# Reshaping a minibinder against flagellar protein FliT

The starting design is a minibinder of 94 residues that lays three helices against FliT, a flagellar protein from Piscirickettsiaceae.

Target sequence: MPSLALTKITLLSESKNLLTAIESESWQEYVALNSMFQQHLSEAIEEYKHALDDTLKELARDNDQIQELVKCKQQSLLEESKADFKRLKQLKAYVTPAE

Starting design: MSKKEEREESLKEYAEVFEDAKKLFEGELAKEFIELLKDQLKIMEKFDKVQDDPDMSLEDNWKAVEDLLEDIQDFSKKFKKVLKELIEEIEEEA

This is the structural model for those sequences.
């Protein structure tokens, strides 16, 4: 088992790598990194318990950042879908003149 | 305008998209397109539940974000495919 100090550094570094993966739209990398991160986080919480409290607060802030980025991307996809449908309506009206 | 109000306004506009789609398109592709739009709204609802759940652990939050990302990717792939097929069908009518 790594030391508490090394565990904190590892978790915080992995959290930043997850944030970077979201920022660069590397979804497959996010999934692979998150699988490893979840295992490390679970093991660390079991071993060190309350000694990680401050680190967990920092990880929670990183998670909040990730959630906001994902939400912005989802809302952008919503807007693209509406724009695509508008173009589809215009195309259909052009090819069906009875409308 | 708050984030919640912006989201509610987007949902109203999306409901108009549903009604227009029902009027303009028929057949299996049109049904599939409408179902995809409904799936997008369900993804928004899942996101709201994750953000609003005070009992969710940090570990659960990280997993929920991953699940949301998978849903978003699945939707994006299916939507691009269905949209392309609808465009081709319309162009064949011309």
């Amino acid at each position: 088992m790594p030391s508490l100090a090394l565990t904190k550094i590892t978790l915080l570094s992995e959290s930043k790598n997850l944030l970077t993966a979201i920022e660069s739209e590397s979804w497959q990398e996010y999934v692979a990194l998150n699988s490893m991160f979840q295992q490390h986080l679970s093991e660390a919480i079991e071993e060190y318990k309350h000694a990680l409290d401050d680190t967990l607060k920092e990880l929670a802030r990183d998670n909040d950042q990730i959630q906001e980025l994902v939400k912005c991307k989802q809302q952008s996809l919503l807007e693209e879908s509406k724009a695509d449908f508008k173009r589809l309506k215009q195309l259909k009206a052009y090819v069906t003149p009875a409308e | 305008m708050s984030k919640k109000e912006e989201r509610e306004e987007s949902l109203k506009e999306y409901a108009e998209v549903f009604e227009d789609a029902k009027k303009l398109f028929e057949g299996e592709l049109a049904k599939e397109f409408i179902e995809l739009l409904k799936d997008q709204l369900k993804i928004m609802e899942k996101f709201d539940k994750v953000q609003d759940d005070p009992d969710m652990s940090l570990e659960d939050n990280w997993k929920a974000v991953e699940d949301l990302l998978e849903d978003i990717q699945d939707f994006s792939k299916k939507f691009k495919k269905v949209l392309k097929e609808l465009i081709e069908e319309i162009e064949e009518e011309a």

Every structure and outcome here is predicted by computer, and none is measured at the bench.

Binder helices 1 and 2 cover a stretch of the target that includes its Leu78 and Phe85. Helix 3 reaches further, setting binder Leu58, Trp62 and Leu69 into largely hydrophobic patches and continuing to target Leu88 and Val95.

Each variant is compared with the parent, the best design up to that point. Residues belong to the binder unless identified as the target's.

## 1. p.Trp62Phe

The swap p.Trp62Phe, in helix 3, outperforms the starting design in silico. Tryptophan lies against target Ser15, Leu18, Phe37, Asn63 and Ile66. Phenylalanine keeps all but the serine, and its backbone hydrogen-bonds to target Tyr30.

Nearby, Val65 gains target Tyr30 and Ile66 and Leu58 gains target Leu41, although Glu59 loses target Ile45. The smaller ring may let the helix settle more snugly while still filling the site. Phe62 is carried forward.

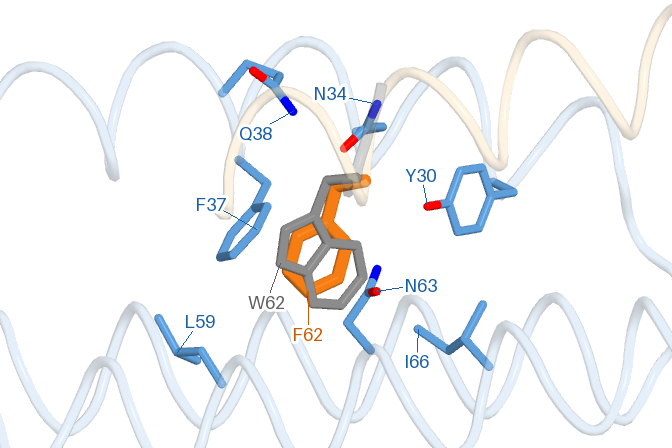
The p.Trp62Phe swap near target Tyr30, Phe37, Asn63 and Ile66, with the old side chain gray, the new one orange and target residues blue. Each close-up shows one of several predicted models, with close polar atoms joined by dashes; a bond that most other predictions lack is treated as absent in the text.

## 2. p.Ser10Arg, p.Lys63Gln and p.Leu83Phe

Together, these swaps outperform the parent in silico. Position 10, in helix 1, only grazes target Leu78 as either residue. In helix 3, Gln63 hydrogen-bonds to target Asn34, which lysine hardly reached, and Phe83 adds target Leu88 to leucine's contact with target Asp84. Asn61 gains a hydrogen bond to target Gln67, while Phe25 and Ile90 loosen from target Leu88.

Paired amides and a broader hydrophobic side chain could both help, but their effects cannot be separated. All three swaps are kept.

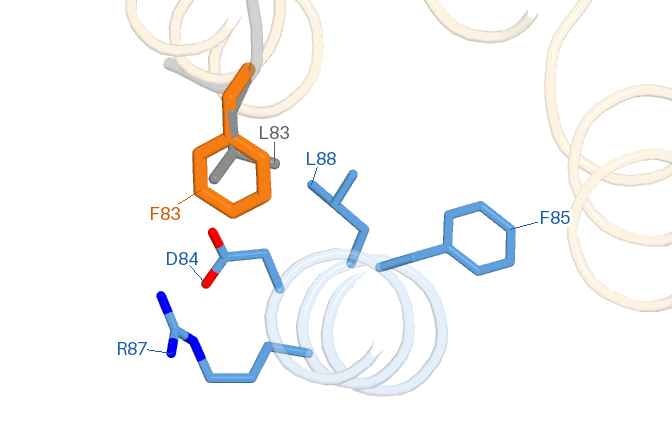
The p.Leu83Phe swap beside target Asp84, Phe85, Arg87 and Leu88.

## 3. p.Leu58Lys, p.Asn61Asp and p.Leu69Ala

This variant underperforms in silico by a wide margin. Leu58 nestles among target Leu41, Leu56, Leu59 and Ala60, whereas lysine retains only the alanine. Asp61 loses the hydrogen bond to target Gln67. Ala69 still meets target Trp27 but gives up target Ile22, Tyr30 and Val70.

New contacts further along helix 3, such as Ile72 with target Trp27, do not compensate. Putting a charge into one hydrophobic patch and underfilling another probably both hurt, though the blame cannot be divided. The parent stays.

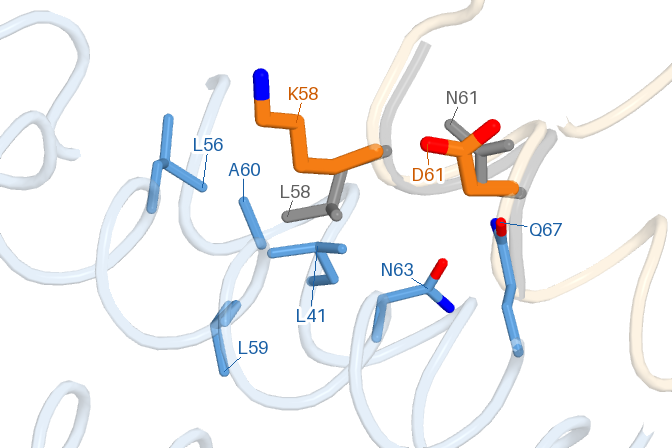
The p.Leu58Lys and p.Asn61Asp swaps with target Leu41, Leu56, Leu59, Ala60 and Gln67.

## 4. p.Leu24Tyr and p.Phe75Met

The pair underperforms the parent in silico. At the end of helix 1, Tyr24 stays against target Lys89 but lacks leucine's backbone hydrogen bond to target Lys92. In helix 3, Phe75 brushes target Ser81, while methionine finds no lasting partner.

Other helix 1 contacts shift: Val17 trades target Phe85 for target Lys82, and Asp20 no longer rests against target Lys89. Either swap might disturb how the helices sit, and neither is kept.

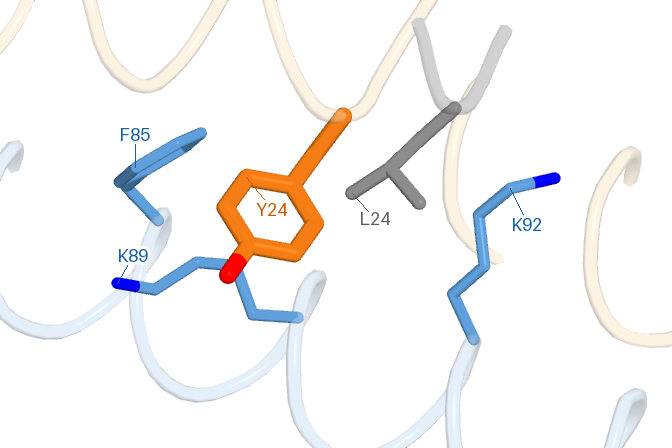
The p.Leu24Tyr swap near target Phe85, Lys89 and Lys92.

## 5. p.Asn61Gln

With p.Asn61Gln, the design roughly matches the parent in silico. Both amides hydrogen-bond from helix 3 to target Gln67, so the site appears to accommodate an extra methylene without benefiting from it. Asn61 remains.

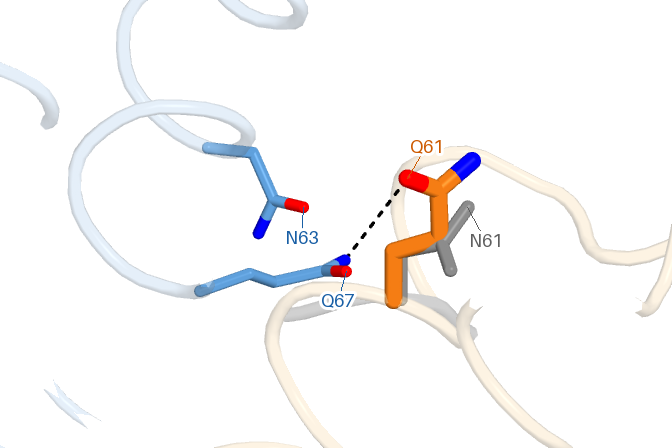
The p.Asn61Gln swap beside target Asn63 and Gln67.

## 6. p.Leu69Phe

On its own, p.Leu69Phe underperforms in silico. Leucine fits among target Ile22, Trp27, Tyr30 and Val70. The ring keeps target Ile22 and Trp27 and reaches target Glu25, but leaves the tyrosine and valine behind.

A flat ring seems to suit this hollow less well than a branched chain. Alanine lost the same partners in variant 3, which suggests that shape matters more than bulk. Leu69 is retained.

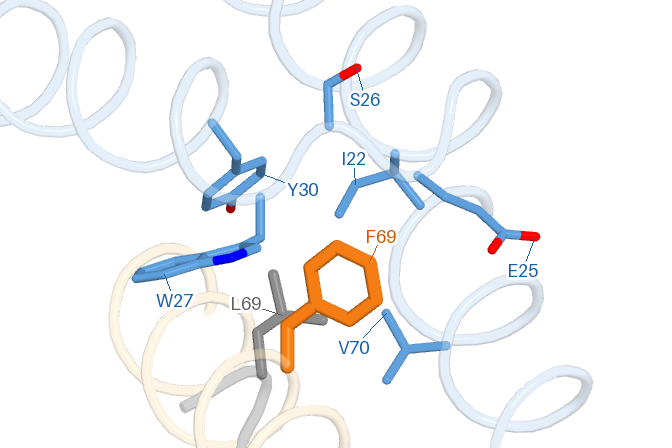
The p.Leu69Phe swap among target Ile22, Glu25, Trp27, Tyr30 and Val70.

## 7. p.Phe25Val, p.Phe62Trp and p.Phe79His

In silico, this combination underperforms the parent. Val25, in the loop after helix 1, loses phenylalanine's light touch on target Phe85, Leu88 and Lys92. Restoring Trp62 preserves the side-chain partners but removes the backbone hydrogen bond to target Tyr30. In helix 3, His79 keeps target Ser81 and loses target Asp84.

Variant 1 makes tryptophan a reasonable suspect, although the other swaps may contribute. All are dropped.

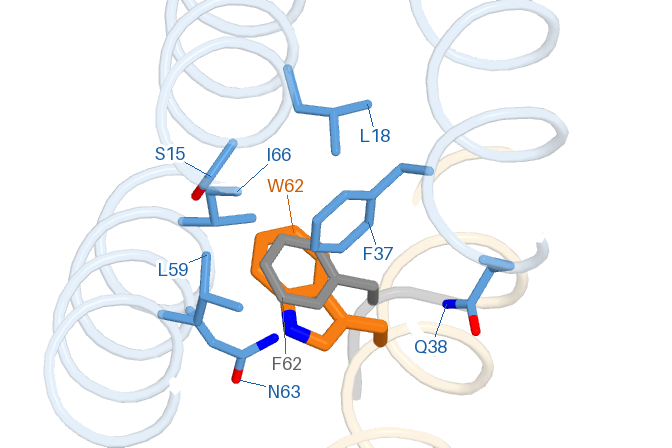
The p.Phe62Trp swap among target Ser15, Leu18, Phe37, Asn63 and Ile66.

## 8. p.Tyr14Phe and p.Phe79Tyr

These swaps leave the design about level with the parent in silico. In helix 1, Phe14 still lies on target Leu78, but loses tyrosine's hydrogen bond to that residue's backbone and its contact with target Lys82. Tyr79 keeps target Ser81 and Asp84 and adds a hydrogen bond to the aspartate.

Removing one hydroxyl and adding another may cancel out, or neither may matter much. The parent is unchanged.

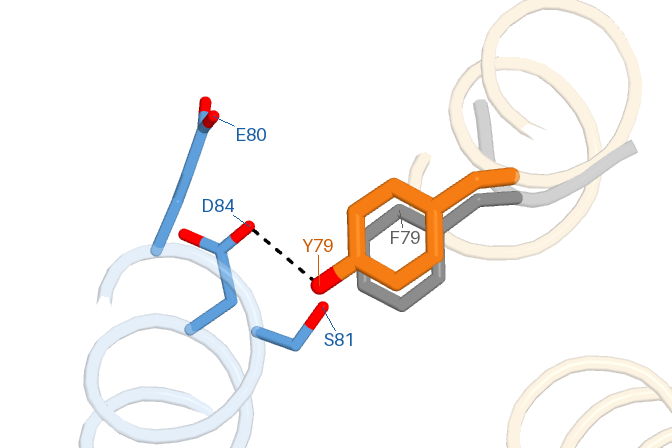
The p.Phe79Tyr swap with target Glu80, Ser81 and Asp84.

## 9. p.Phe25Tyr

The loop swap p.Phe25Tyr underperforms in silico. Tyrosine rests more fully on target Phe85 than phenylalanine does, so the local contact does not explain the result.

Further away, Gln40 loses its hydrogen bonds to target Ser81 and the backbone of target Leu77, and Tyr14 leaves target Lys82. These losses may outweigh the packing gained by Val17, Leu24 and Ile90. Phe25 stays.

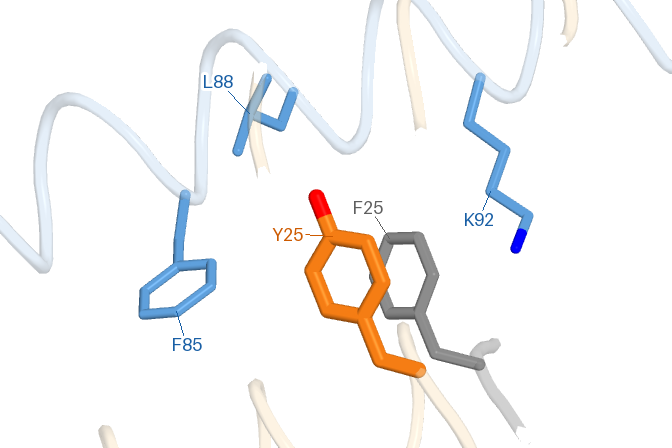
The p.Phe25Tyr swap near target Phe85, Leu88 and Lys92.

## 10. p.Leu37Met, p.Gln40Glu and p.Phe47Tyr

This set of helix 2 swaps performs much like the parent in silico. Met37 makes fuller contact with target Ser81 than leucine does. Glu40 keeps target Leu78 and Ser81 but loses the hydrogen bond to the backbone of target Leu77, plausibly because a carboxylate has no hydrogen to donate. Tyr47 hydrogen-bonds to target Gln67, keeps target Val70 and exchanges target Lys71 for target Gln74.

Meanwhile, Asn61 loses its own bond to target Gln67. Gains and losses appear to balance, and the swaps are not kept.

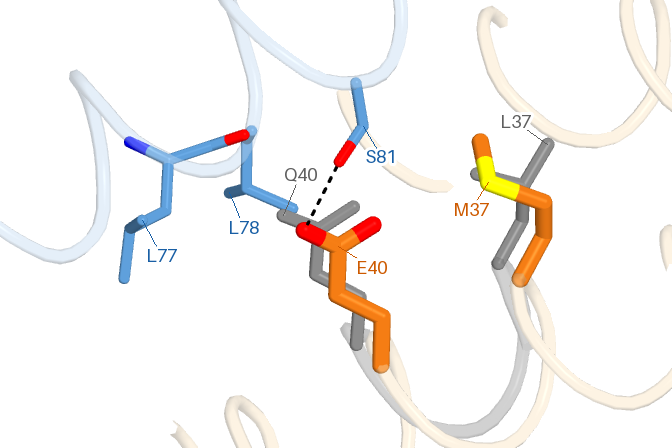
The p.Gln40Glu and p.Leu37Met swaps beside target Leu77, Leu78 and Ser81.

## 11. p.Tyr14Phe and p.Val17Leu

The helix 1 pair outperforms the parent in silico. Phe14 again keeps its packing against target Leu78 while giving up the hydrogen bond and target Lys82. Leu17 now covers that lysine as well as target Phe85, valine's partner. Elsewhere, Phe25 settles on target Leu88 and Leu68 gains target Val70 and Gln74, while Leu24 loses its bond to target Lys92 and Ile72 leaves target Gln74.

Leucine reaches further than valine and generally suits helices better. Since Phe14 brought no evident gain in variant 8, Leu17 is the likelier contributor, though it is not tested alone. Both swaps enter the parent.

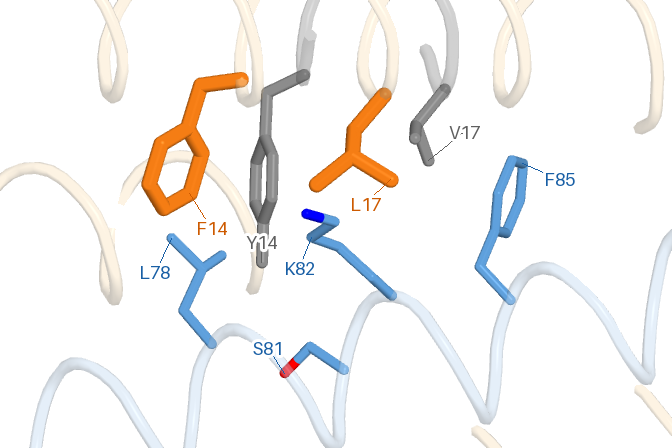
The p.Tyr14Phe and p.Val17Leu swaps against target Leu78, Ser81, Lys82 and Phe85.

## 12. p.Glu13Gln

Little changes in silico with p.Glu13Gln. From helix 1, glutamate forms a salt bridge with target Lys82 but also sits near the negative charge of target Glu79. Neutral glutamine only skims these residues. Removing an attraction and a repulsion together may explain the tie, and Glu13 is retained.

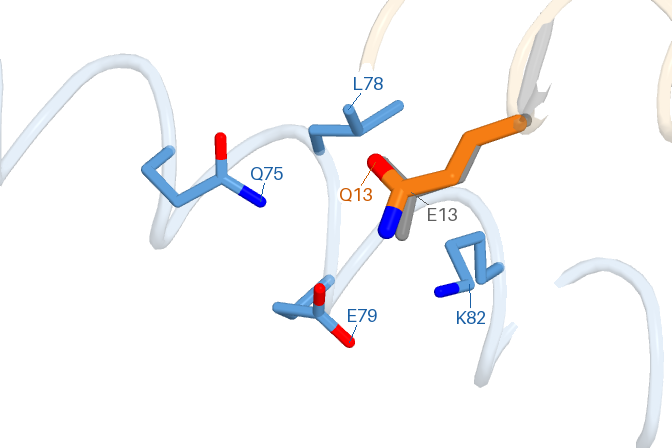
The p.Glu13Gln swap near target Gln75, Leu78, Glu79 and Lys82.

## 13. p.Val65Thr

The p.Val65Thr variant is on a par with the parent in silico. Threonine has nearly valine's shape and likewise meets target Tyr30 and Ile66. Along helix 3, Leu58 and Leu68 shed some packing, while Ile72 regains target Gln74. The site apparently tolerates a hydroxyl, but Val65 stays.

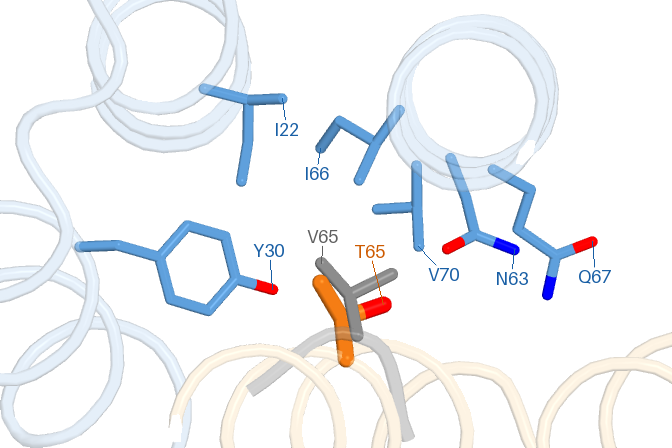
The p.Val65Thr swap with target Tyr30, Ile66, Gln67 and Val70.

## 14. p.Phe25Trp and p.Val50Gln

Combined, the swaps underperform in silico. Although larger, Trp25 makes only glancing contact with target Leu88, where phenylalanine sits firmly. In helix 2, Gln50 loses valine's faint contact with target Gln67. Gln51 replaces Asn61 in bonding to that residue, Ile43 loses its backbone hydrogen bond to target Gln74, and Leu69 leaves target Ile22.

The bulky ring may fit the loop poorly, but Gln50 could share the responsibility. Both are discarded.

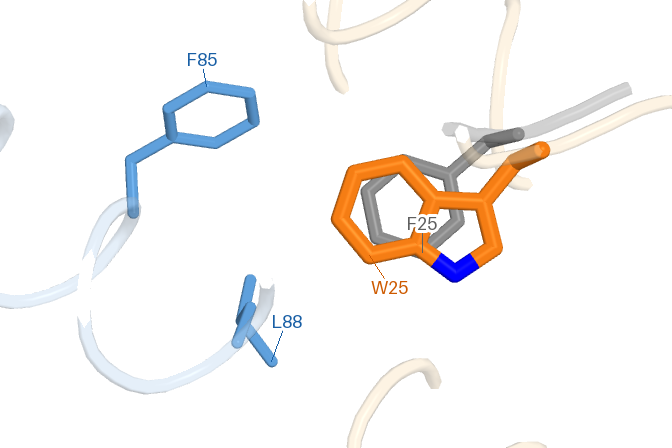
The p.Phe25Trp swap beside target Phe85 and Leu88.

## 15. p.Asp20Asn, p.Phe33Tyr and p.Ile72Pro

Here the design underperforms the parent severely in silico. Asn20 in helix 1 and Tyr33 in helix 2 both remain on target Phe85, but neutralizing position 20 removes its salt bridge with target Lys89. Pro72 loses isoleucine's contact with target Leu77, and Met44 and Leu68 part from target Leu78 and Val70, respectively.

Proline cannot donate the backbone hydrogen bond a helix needs, so distortion of helix 3 is a likely cause, though not an isolated one. The parent stands.

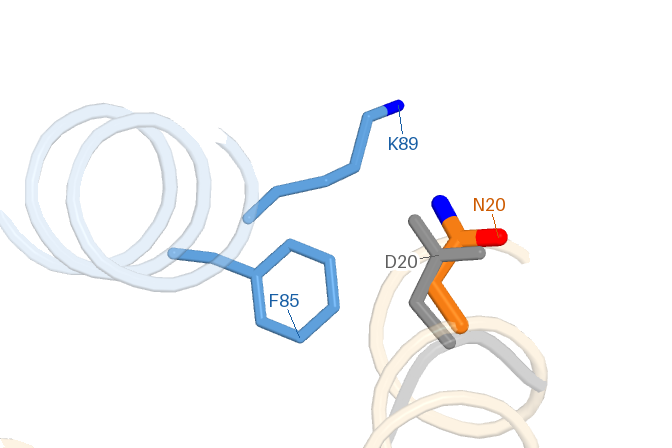
The p.Asp20Asn swap near target Phe85 and Lys89.

## 16. p.Phe79Tyr

Tried alone, p.Phe79Tyr roughly equals the parent in silico. The ring stays against target Ser81 and Asp84 and again gains a hydrogen bond to the aspartate, while Gln40 and Leu68 lose some packing. Such a bond may add little because both partners must give up bonds to water. Phe79 is kept.

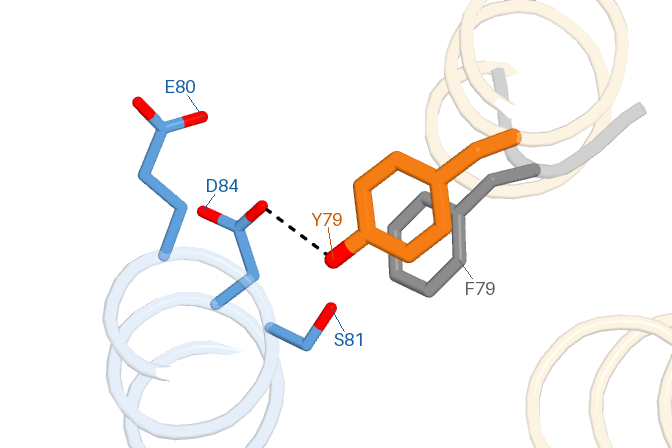
The p.Phe79Tyr swap beside target Glu80, Ser81 and Asp84.

## 17. p.Glu70Lys

The charge reversal p.Glu70Lys makes no clear difference in silico. From helix 3, lysine leans on target Val31, which glutamate scarcely reaches. Neither forms a salt bridge with the target, which may be why the charge matters little. Glu70 remains.

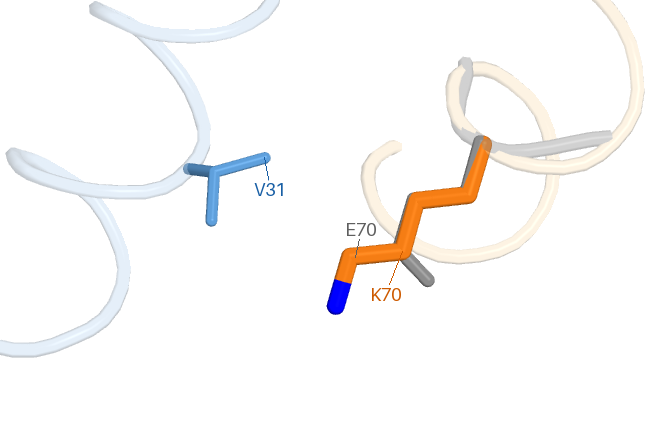
The p.Glu70Lys swap next to target Val31.

## The resulting design

The best design is variant 11, which far outperforms the start in silico and has a confidently predicted interface. It carries p.Ser10Arg, p.Tyr14Phe, p.Val17Leu, p.Trp62Phe, p.Lys63Gln and p.Leu83Phe.

Final sequence: MSKKEEREERLKEFAELFEDAKKLFEGELAKEFIELLKDQLKIMEKFDKVQDDPDMSLEDNFQAVEDLLEDIQDFSKKFKKVFKELIEEIEEEA

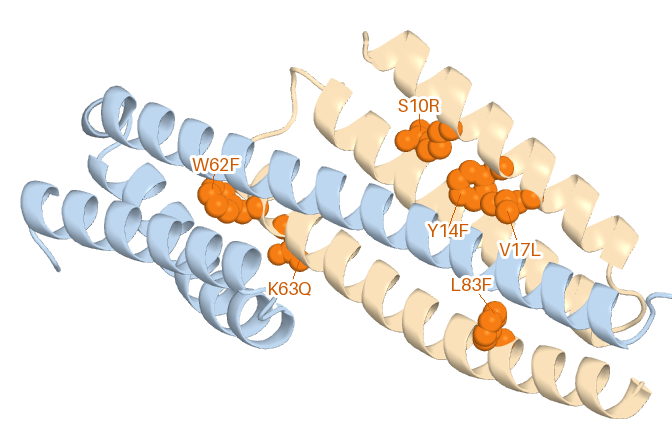
The whole final complex, with the target pale blue, the binder pale orange and side chains that differ from the start as orange spheres.

## What FliT wants from a binder

The predictions favor hydrophobic side chains of well-matched size along helix 3: leucine at 58 for the target's leucine cluster, phenylalanine over tryptophan at 62, and leucine at 69 against target Ile22, Trp27 and Tyr30.

Along the target surface from Leu78 to Leu88, they favor binder Phe14, Leu17, Phe25 and Phe83. Every variant that replaces Phe25 underperforms, while the others arrive in combined swaps, leaving their individual worth less certain. The favored design also pairs amides at 61 and 63 with target Gln67 and Asn34, and Asp20 with target Lys89.

Positions 13, 61, 65, 70 and 79 accept the single swaps tried without predicted gain, even when a hydrogen bond is added. The predictions argue against more bulk at 25, 62 or 69 and, on the evidence of combined swaps, against a charge at 58, a very small residue at 69 or a proline within helix 3.